# Reshaping a nanobody against a dioxygenase beta subunit

A methionine on one of the target's strands lies where two nanobody loops, CDR2 and CDR3, meet. The target is the beta subunit of an aromatic-ring-hydroxylating dioxygenase from Pseudomonadota.

Target sequence: MSDLQRRVEALYTNYNISLDDLALDNWVNLFAENCLYRIVSRENWEAELPLSTMMCDSKGMLVDRVKGIQQTMMFAPRYCRRFISSLQITEITHDSISTRSSFLCIQTLNDEPSEVAFCGAAHDRLVEIEGELRIRQRVCVLDTEMIPNSLIYPL

Starting nanobody: QVQLQESGGGLVQAGGSLRLSCTTSGLTFSNSTLSWFRQAPGEEREFVGAIYGRSGITDYADSVKGRFTISRDNAKNTFYLQMNSLKTEDTAVYYCAATEVGPLGYPSSTIYWGQGTQVTVSS

Predicted complex (target, then binder):
């Protein structure tokens, strides 16, 4: 396994653990200062429409999302578990690394069975900043075309 | 009322260049996703590229990567499509489009469209 492959896998491990453990400040810091984070439906992705279910087009907006998540947790707690598979480095340029992966998010409400909340594919662009990999762009494509209006937690 | 107006279309030889402009009004321009689409006769409208609000990050369709560049001028509420190394396959009506991003990162479901400008690339 190449050193780059190992570093990329470590980034995604840290990504999922940070979200699952609600270490949200650490999650925000995985992004570059100039970044884009989008969640899109399969329908909009296939139609190539400029629509997103959710979009943060700056690190400041990610911080704002973190504050919203913390408020929501006070009223509707749940456990989220994220799984990533089929991680592939799809392109390497002089200034970026592109990846593709599959993701699954399981949600469990108190005293209820665990259920599949979201399933899809992520298309990411990573950059190296001061020796560390950071996310420049992440686009999560949800397989469902009927996305719940309660999509608050990051994927 | 939101308005988008394209300009700069025309006839150009293959291998040549054109720059399209889209002037906007009634938007919060710096917080908008600004896009270019195109439609050839008998085909569906296809994505060309976008520039995202605060980040300024750009995306392009594979068919135009390396040849087309999107830029913007926030002071003029205008964004551009620089088209280089044009091919006959680039012949289409080009549309600019915009969506606004609301609080908490939920964008508007409304896409605002321009009226379109014709680009014709002759061999």
């Amino acid at each position: 396994m190449s050193d780059l492959q190992r570093r990329v896998e470590a980034l995604y491990t840290n990504y999922n653990i940070s979200l699952d453990d609600l270490a949200l400040d650490n999650w925000v810091n995985l992004f570059a200062e100039n970044c884009l984070y989008r969640i899109v439906s399969r329908e909009n992705w296939e139609a190539e429409l400029p629509l997103s279910t959710m979009m943060c087009d700056s690190k400041g907006m990610l911080v704002d999302r973190v504050k919203g998540i913390q408020q929501t947790m006070m009223f509707a707690p749940r456990y989220c578990r994220r799984f990533i598979s089929s991680l592939q480095i799809t392109e390497i340029t002089h200034d970026s690394i592109s990846t593709r992966s599959s993701f699954l998010c399981i949600q469990t409400l108190n005293d209820e069975p665990s259920e599949v909340a979201f399933c899809g594919a992520a298309h990411d662009r990573l950059v190296e900043i001061e020796g560390e990999l950071r996310i420049r762009q992440r686009v999560c494509v949800l397989d469902t075309e009927m996305i719940p209006n309660s999509l608050i937690y990051p994927l | 009322q939101v308005q988008l107006q394209e300009s700069g279309g025309g006839l150009v030889q293959a291998g040549g260049s054109l720059r399209l402009s889209c002037t906007t009004s009634g938007l919060t321009f710096s917080n908008s996703t600004l896009s270019w689409f195109r439609q050839a006769p008998g085909e569906e409208r296809e994505f060309v590229g976008a520039i995202y609000g605060r980040s300024g990050i750009t995306d392009y369709a594979d068919s135009v990567k390396g040849r087309f560049t999107i830029s913007r001028d926030n002071a003029k509420n205008t964004f551009y499509l620089q088209m280089n190394s044009l091919k006959t396959e680039d012949t289409a009506v080009y549309y600019c489009a915009a969506t606004e991003v609301g609080p908490l990162g939920y964008p508007s479901s409304t896409i605002y469209w321009g009226q379109g400008t014709q680009v014709t690339v002759s061999s």

That methionine is the target's M55, with numbering running sequentially along each chain rather than following an antibody scheme. CDR2 covers the target's N34 to R38 and D57, while CDR3 follows its P50 to M55 and reaches R65. Every structure and binding outcome here is computed, not measured. Each variant is built on, and compared with, the running best, which begins as the starting nanobody.

1. What effect does R54Y/P107I have on binding? Predicted binding suffers. The binder's R54, in CDR2, rests against the target's D57, and its P107, in CDR3, against the target's S52 and M54. The variant cannot be placed reliably, and neither substitution can be blamed alone.

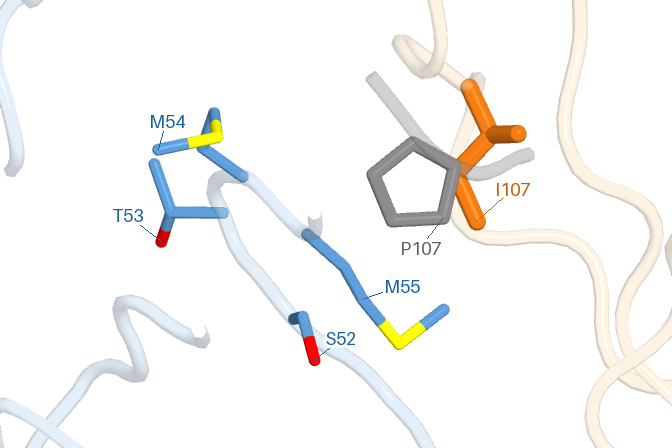
P107I laid onto the earlier pose near the target's S52 and M54, with the old side chain gray, the new one orange and target residues blue. Here and below, any dashes link polar atoms that lie close in one sampled model; the text counts only contacts that most of the models share.

2. If we introduce R54L alone, should we expect improvement? No, expect a decline. Leucine keeps the backbone group that hydrogen-bonds to the target's D57 but removes the positive charge beside that acid. Lost attraction is a plausible cause, though the new pose is uncertain.

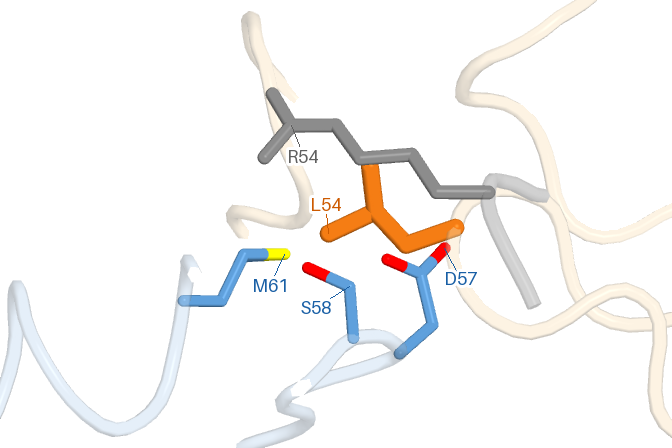
R54L laid onto the earlier pose near the target's D57, S58 and M61.

3. Would Y106P tighten or loosen the grip? Loosen it, the prediction says. This CDR3 tyrosine touches the target's M54 and R65, and hydrogen-bonds to R65 and the backbone of L151. No dependable pose emerges with proline, which lacks that reach and may also constrain the loop awkwardly.

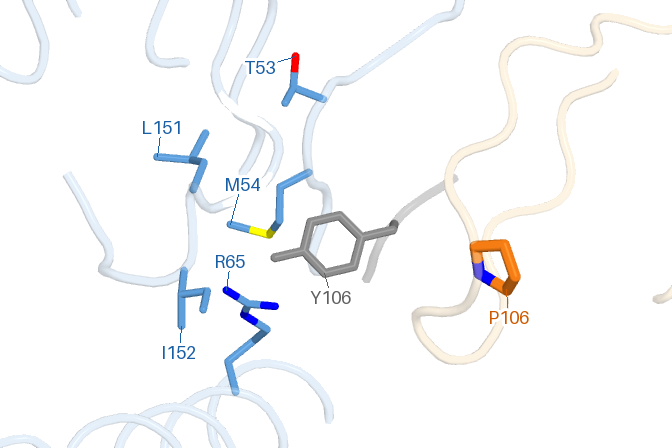
Y106P laid onto the earlier pose near the target's M54, R65 and L151.

4. Does G105A/S109F impair binding? Yes, modelled binding is impaired. In CDR3, G105 makes a backbone-to-backbone hydrogen bond with the target's M55, while S109 only grazes the target's L51. Both substitutions add bulk, and with the pose unresolved, either could be responsible.

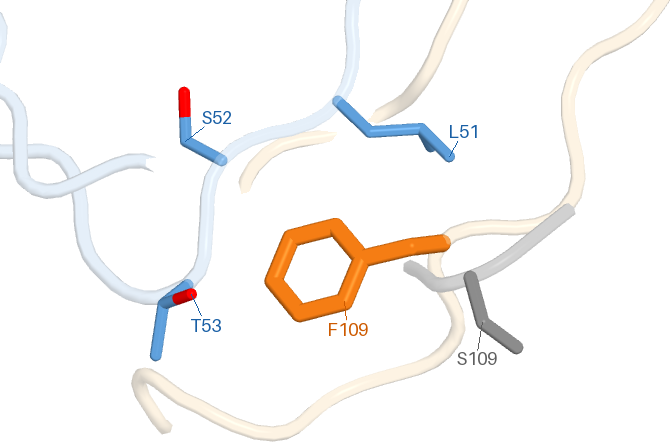
S109F laid onto the earlier pose near the target's L51, S52 and T53.

5. Does T99V help or hurt? It is predicted to hurt. The binder's T99, in CDR3, hydrogen-bonds to the backbone of the target's P50. Valine has a similar shape but no hydroxyl, so losing that bond may be the cost, although no trustworthy pose confirms it.

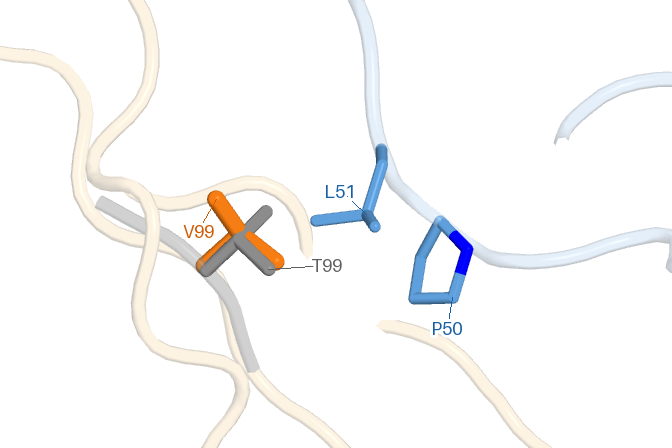
T99V laid onto the earlier pose near the target's P50 and L51.

6. At a best estimate, does I111M strengthen, weaken or preserve binding? It weakens it, by this estimate. This CDR3 isoleucine sits against the target's P50 and L51. The variant's placement is doubtful, but a flexible, unbranched methionine may fit that nonpolar patch less snugly.

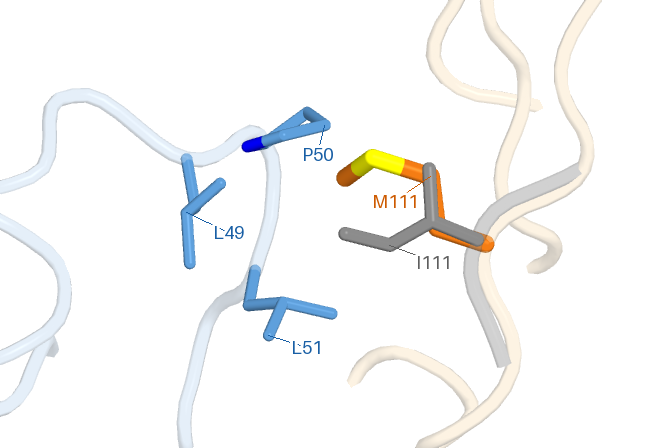
I111M laid onto the earlier pose near the target's L49, P50 and L51.

7. How does R54P affect binding? The predicted effect is unfavourable, and the model settles on no clear pose. Like leucine, proline removes the charge beside the target's D57. It also lacks a backbone NH, which could disrupt the main-chain hydrogen bond to that residue.

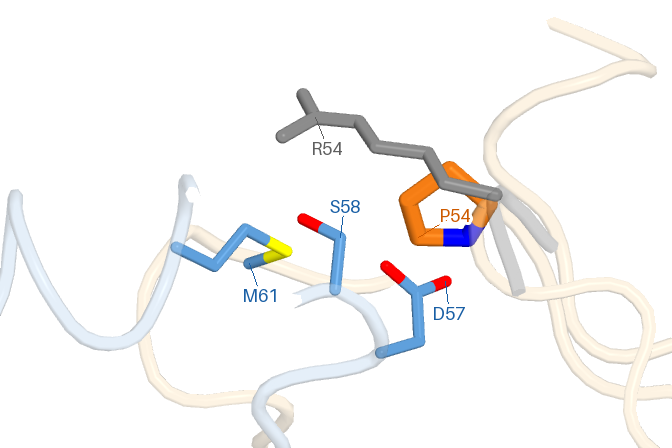
R54P laid onto the earlier pose near the target's D57, S58 and M61.

8. Should we expect G105I to improve the binder? No, a decline is expected, with no reliable placement. The binder's glycine brings its backbone right up to the target's M55. A branched side chain may crowd that approach or disfavour the loop shape it needs.

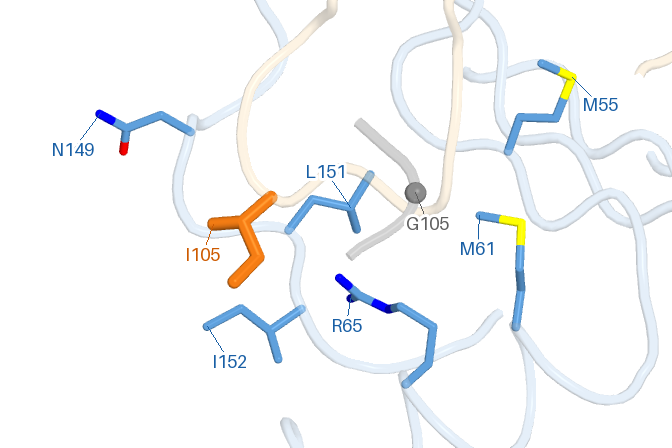
G105I laid onto the earlier pose near the target's M55, M61 and R65.

9. Would P107H make the grip tighter or looser? Tighter, in the model, so it becomes the running best. Proline touches the target's S52 and M54, whereas histidine touches S52 and M55 and hydrogen-bonds to the S52 backbone. A ring that can also bond may suit this spot. Elsewhere, the binder's T99 gains contact with the target's L51, while hydrogen bonds are lost from its D59 to the target's Q137 and from its L104 and Y106 to the target's R65.

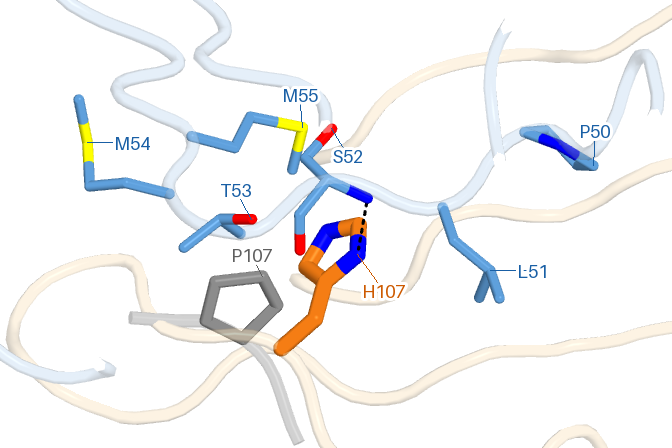
P107H beside the target's S52, M54 and M55.

10. Is binding impaired by S55D? Yes, severely, according to the prediction. This CDR2 serine lies against the target's D57 and hydrogen-bonds through its backbone to the target's N34. The new pose is unreliable, but putting one aspartate beside another probably causes repulsion.

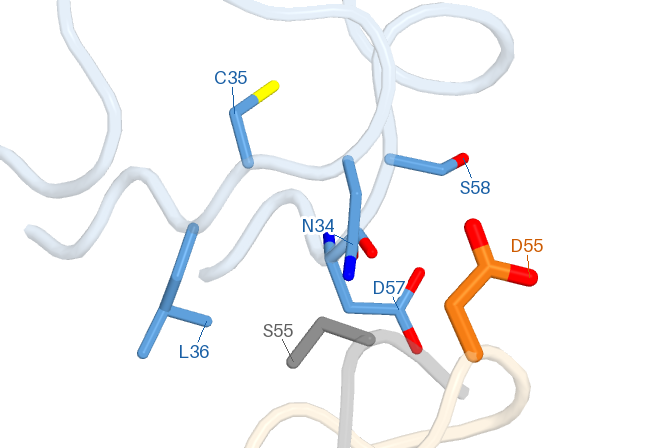
S55D near the target's N34 and D57.

11. Is T33F a help or a hindrance? A major hindrance to predicted binding. The binder's T33, in CDR1, only brushes the target's P50 and M55. Light contact need not mean spare room: a phenyl ring may wedge the partners apart, though the model offers no firm arrangement.

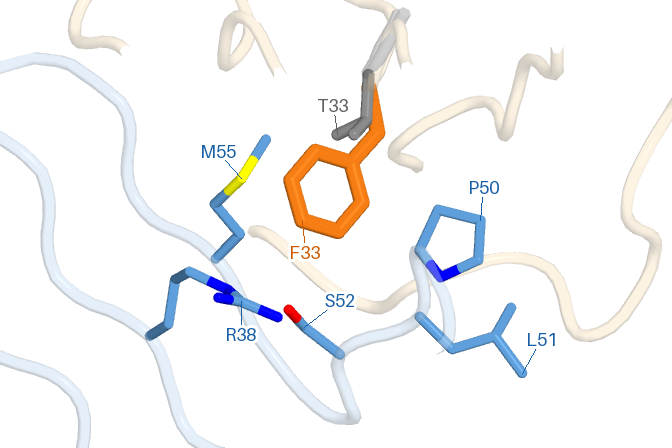
T33F near the target's P50 and M55.

12. With H107 in place, does R54L strengthen, weaken or preserve binding? The estimate is weaker binding. Arginine here forms a salt bridge with the target's D57 and touches both D57 and M61, while leucine keeps only the backbone bond to D57, which supports a role for the charge. The binder's Y106 regains its bond to the target's R65, but its S55 and T99 lose their links to the target's N34 and L51, respectively.

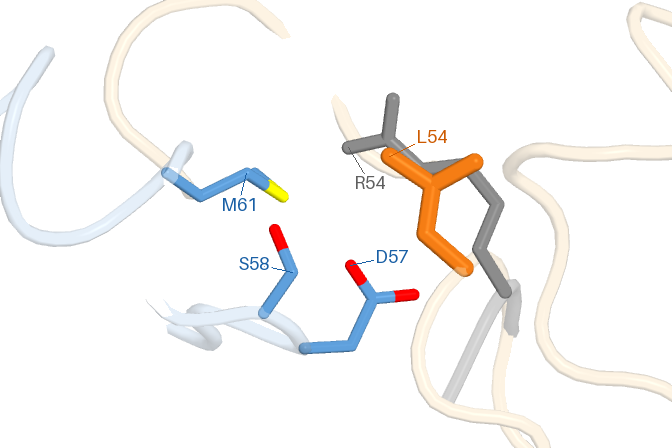
R54L beside the target's D57, S58 and M61.

13. What does G105L do to binding? Predicted binding falls sharply, and no convincing pose remains. As with isoleucine, the likely trouble is a side chain where the binder's backbone must pair closely with that of the target's M55.

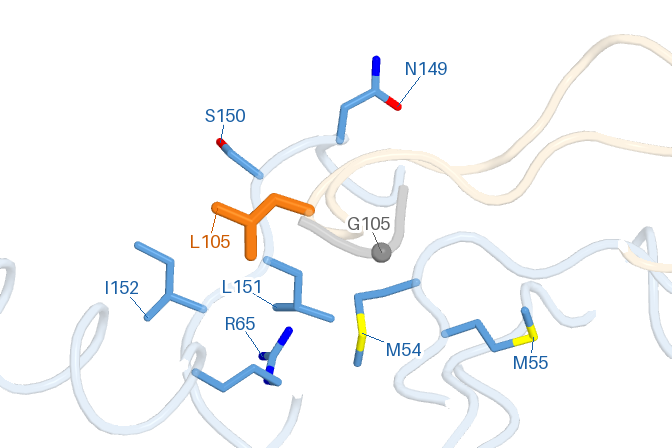
G105L laid onto the earlier pose near the target's M54, M55 and R65.

14. If we make Y52F, should the binder improve? No, expect no meaningful change, so tyrosine stays. Phenylalanine preserves this CDR2 ring's contacts with the target's L36, R38 and M55 and adds P50, while the binder's H107 gains a backbone bond to the target's T53. The ring seems to matter more than its hydroxyl.

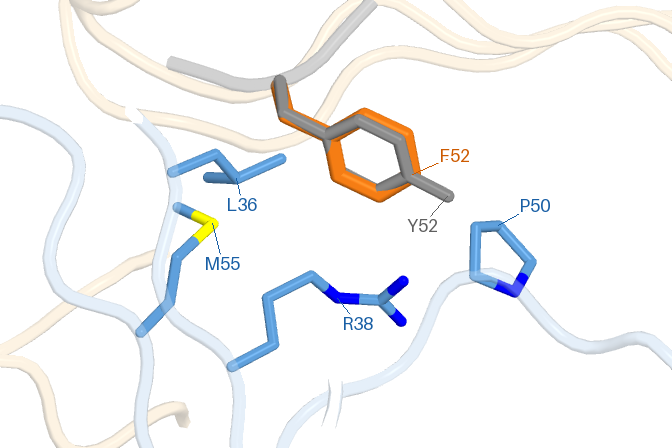
Y52F among the target's L36, R38, P50 and M55.

15. Would Y106E/I111L tighten or loosen the hold? It is predicted to tighten it greatly, and both substitutions join the running best. The binder's Y106 leans on the target's M54, whereas glutamate merely skims T53. Its I111 now touches only the target's L51, while leucine covers both P50 and L51, and its D59 recovers the bond to the target's Q137. These modest shifts do not fully explain so large a gain, and neither substitution is tested alone.

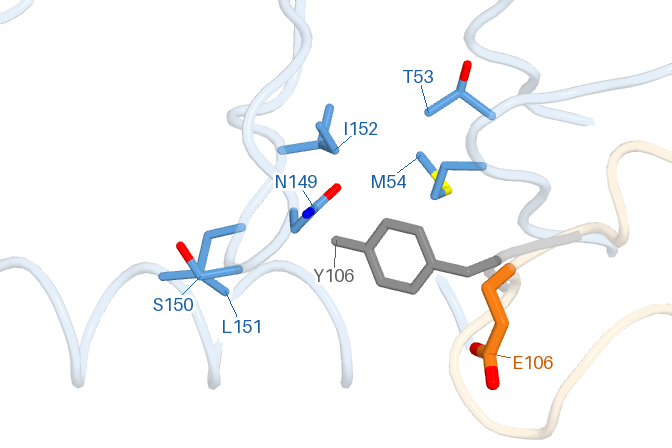
Y106E near the target's T53, M54 and L151.

16. Does V101M harm binding? No, it improves computed binding and is carried forward. Valine at this CDR3 position touches only the target's M55, while the longer methionine also reaches D57 and M61. The broader contact apparently outweighs the loss of the bond from the binder's H107 to the target's S52 backbone.

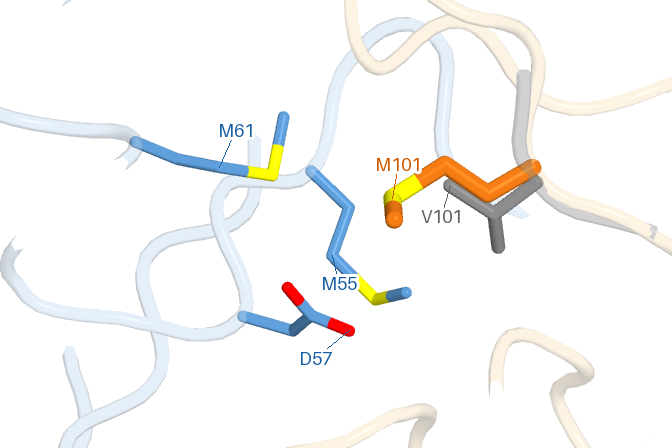
V101M beside the target's M55, D57 and M61.

17. Does S108G help or hurt? Neither, by prediction, so the running best keeps serine. Both residues make only glancing contact with the target's L51, suggesting this CDR3 side chain contributes little. A backbone bond from the binder's L104 to the target's R65, present again in the running best, disappears without evident cost.

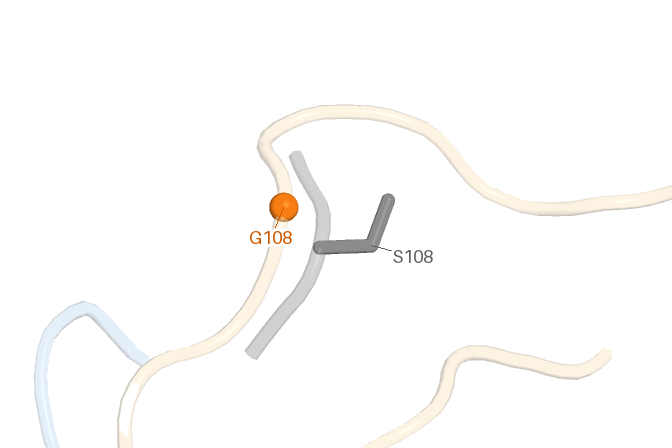
S108G, with no target residue close enough to be drawn.

18. What is the best estimate for Y52R: stronger, weaker or preserved binding? Much weaker, by this estimate. The binder's tyrosine now nestles among the target's L36, R38, P50 and M55 and hydrogen-bonds to R38. Arginine yields no credible pose, perhaps because it removes the aromatic ring and brings a positive charge close to R38.

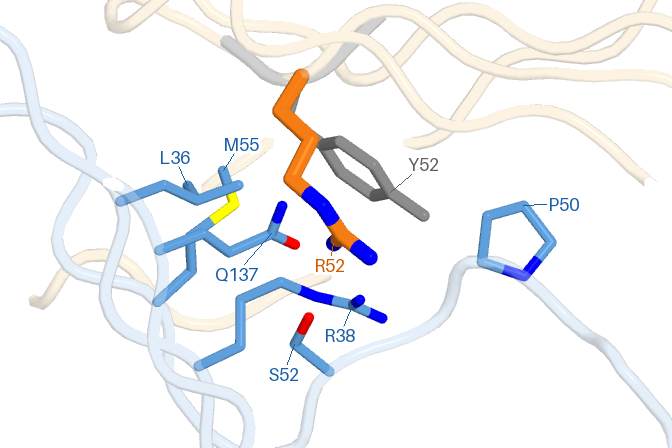
Y52R laid onto the earlier pose near the target's L36, R38, P50 and M55.

The best design overall carries V101M/Y106E/P107H/I111L, all in CDR3. Its interface is modelled with confidence, and its predicted binding is far better than that of the starting nanobody.

Final nanobody: QVQLQESGGGLVQAGGSLRLSCTTSGLTFSNSTLSWFRQAPGEEREFVGAIYGRSGITDYADSVKGRFTISRDNAKNTFYLQMNSLKTEDTAVYYCAATEMGPLGEHSSTLYWGQGTQVTVSS

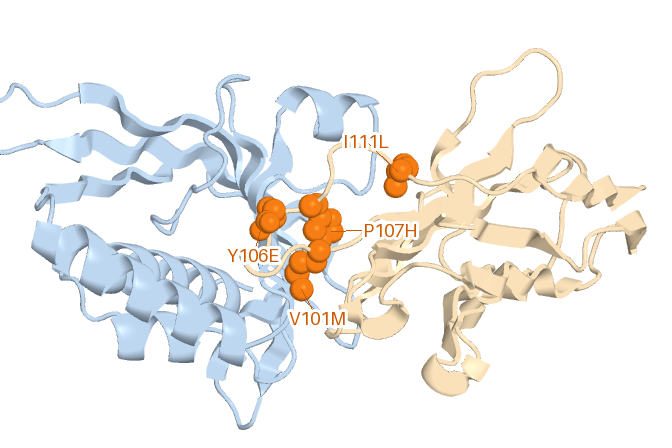
The whole final complex, with the target pale blue, the binder pale orange and side chains that differ from the start as orange spheres.

The predictions favor a binder that surrounds the target's M55, with an aromatic ring at position 52, a long nonpolar methionine at 101, histidine at 107 and glycine at 105 for backbone pairing. Beside the target's D57, they favor the binder's positively charged R54 and small, neutral S55. The binder's I57 and D59 complete that side, meeting the target's L36 and Q137, respectively. The target's P50 and L51 are covered by framework F37 and F47, T99 and a branched nonpolar residue at 111, where leucine is favored in combination with E106.

The predictions argue against bulk at binder positions 33 and 105, an acid at 55, arginine at 52, loss of the charge at 54, valine at 99, proline at 106 and methionine at 111.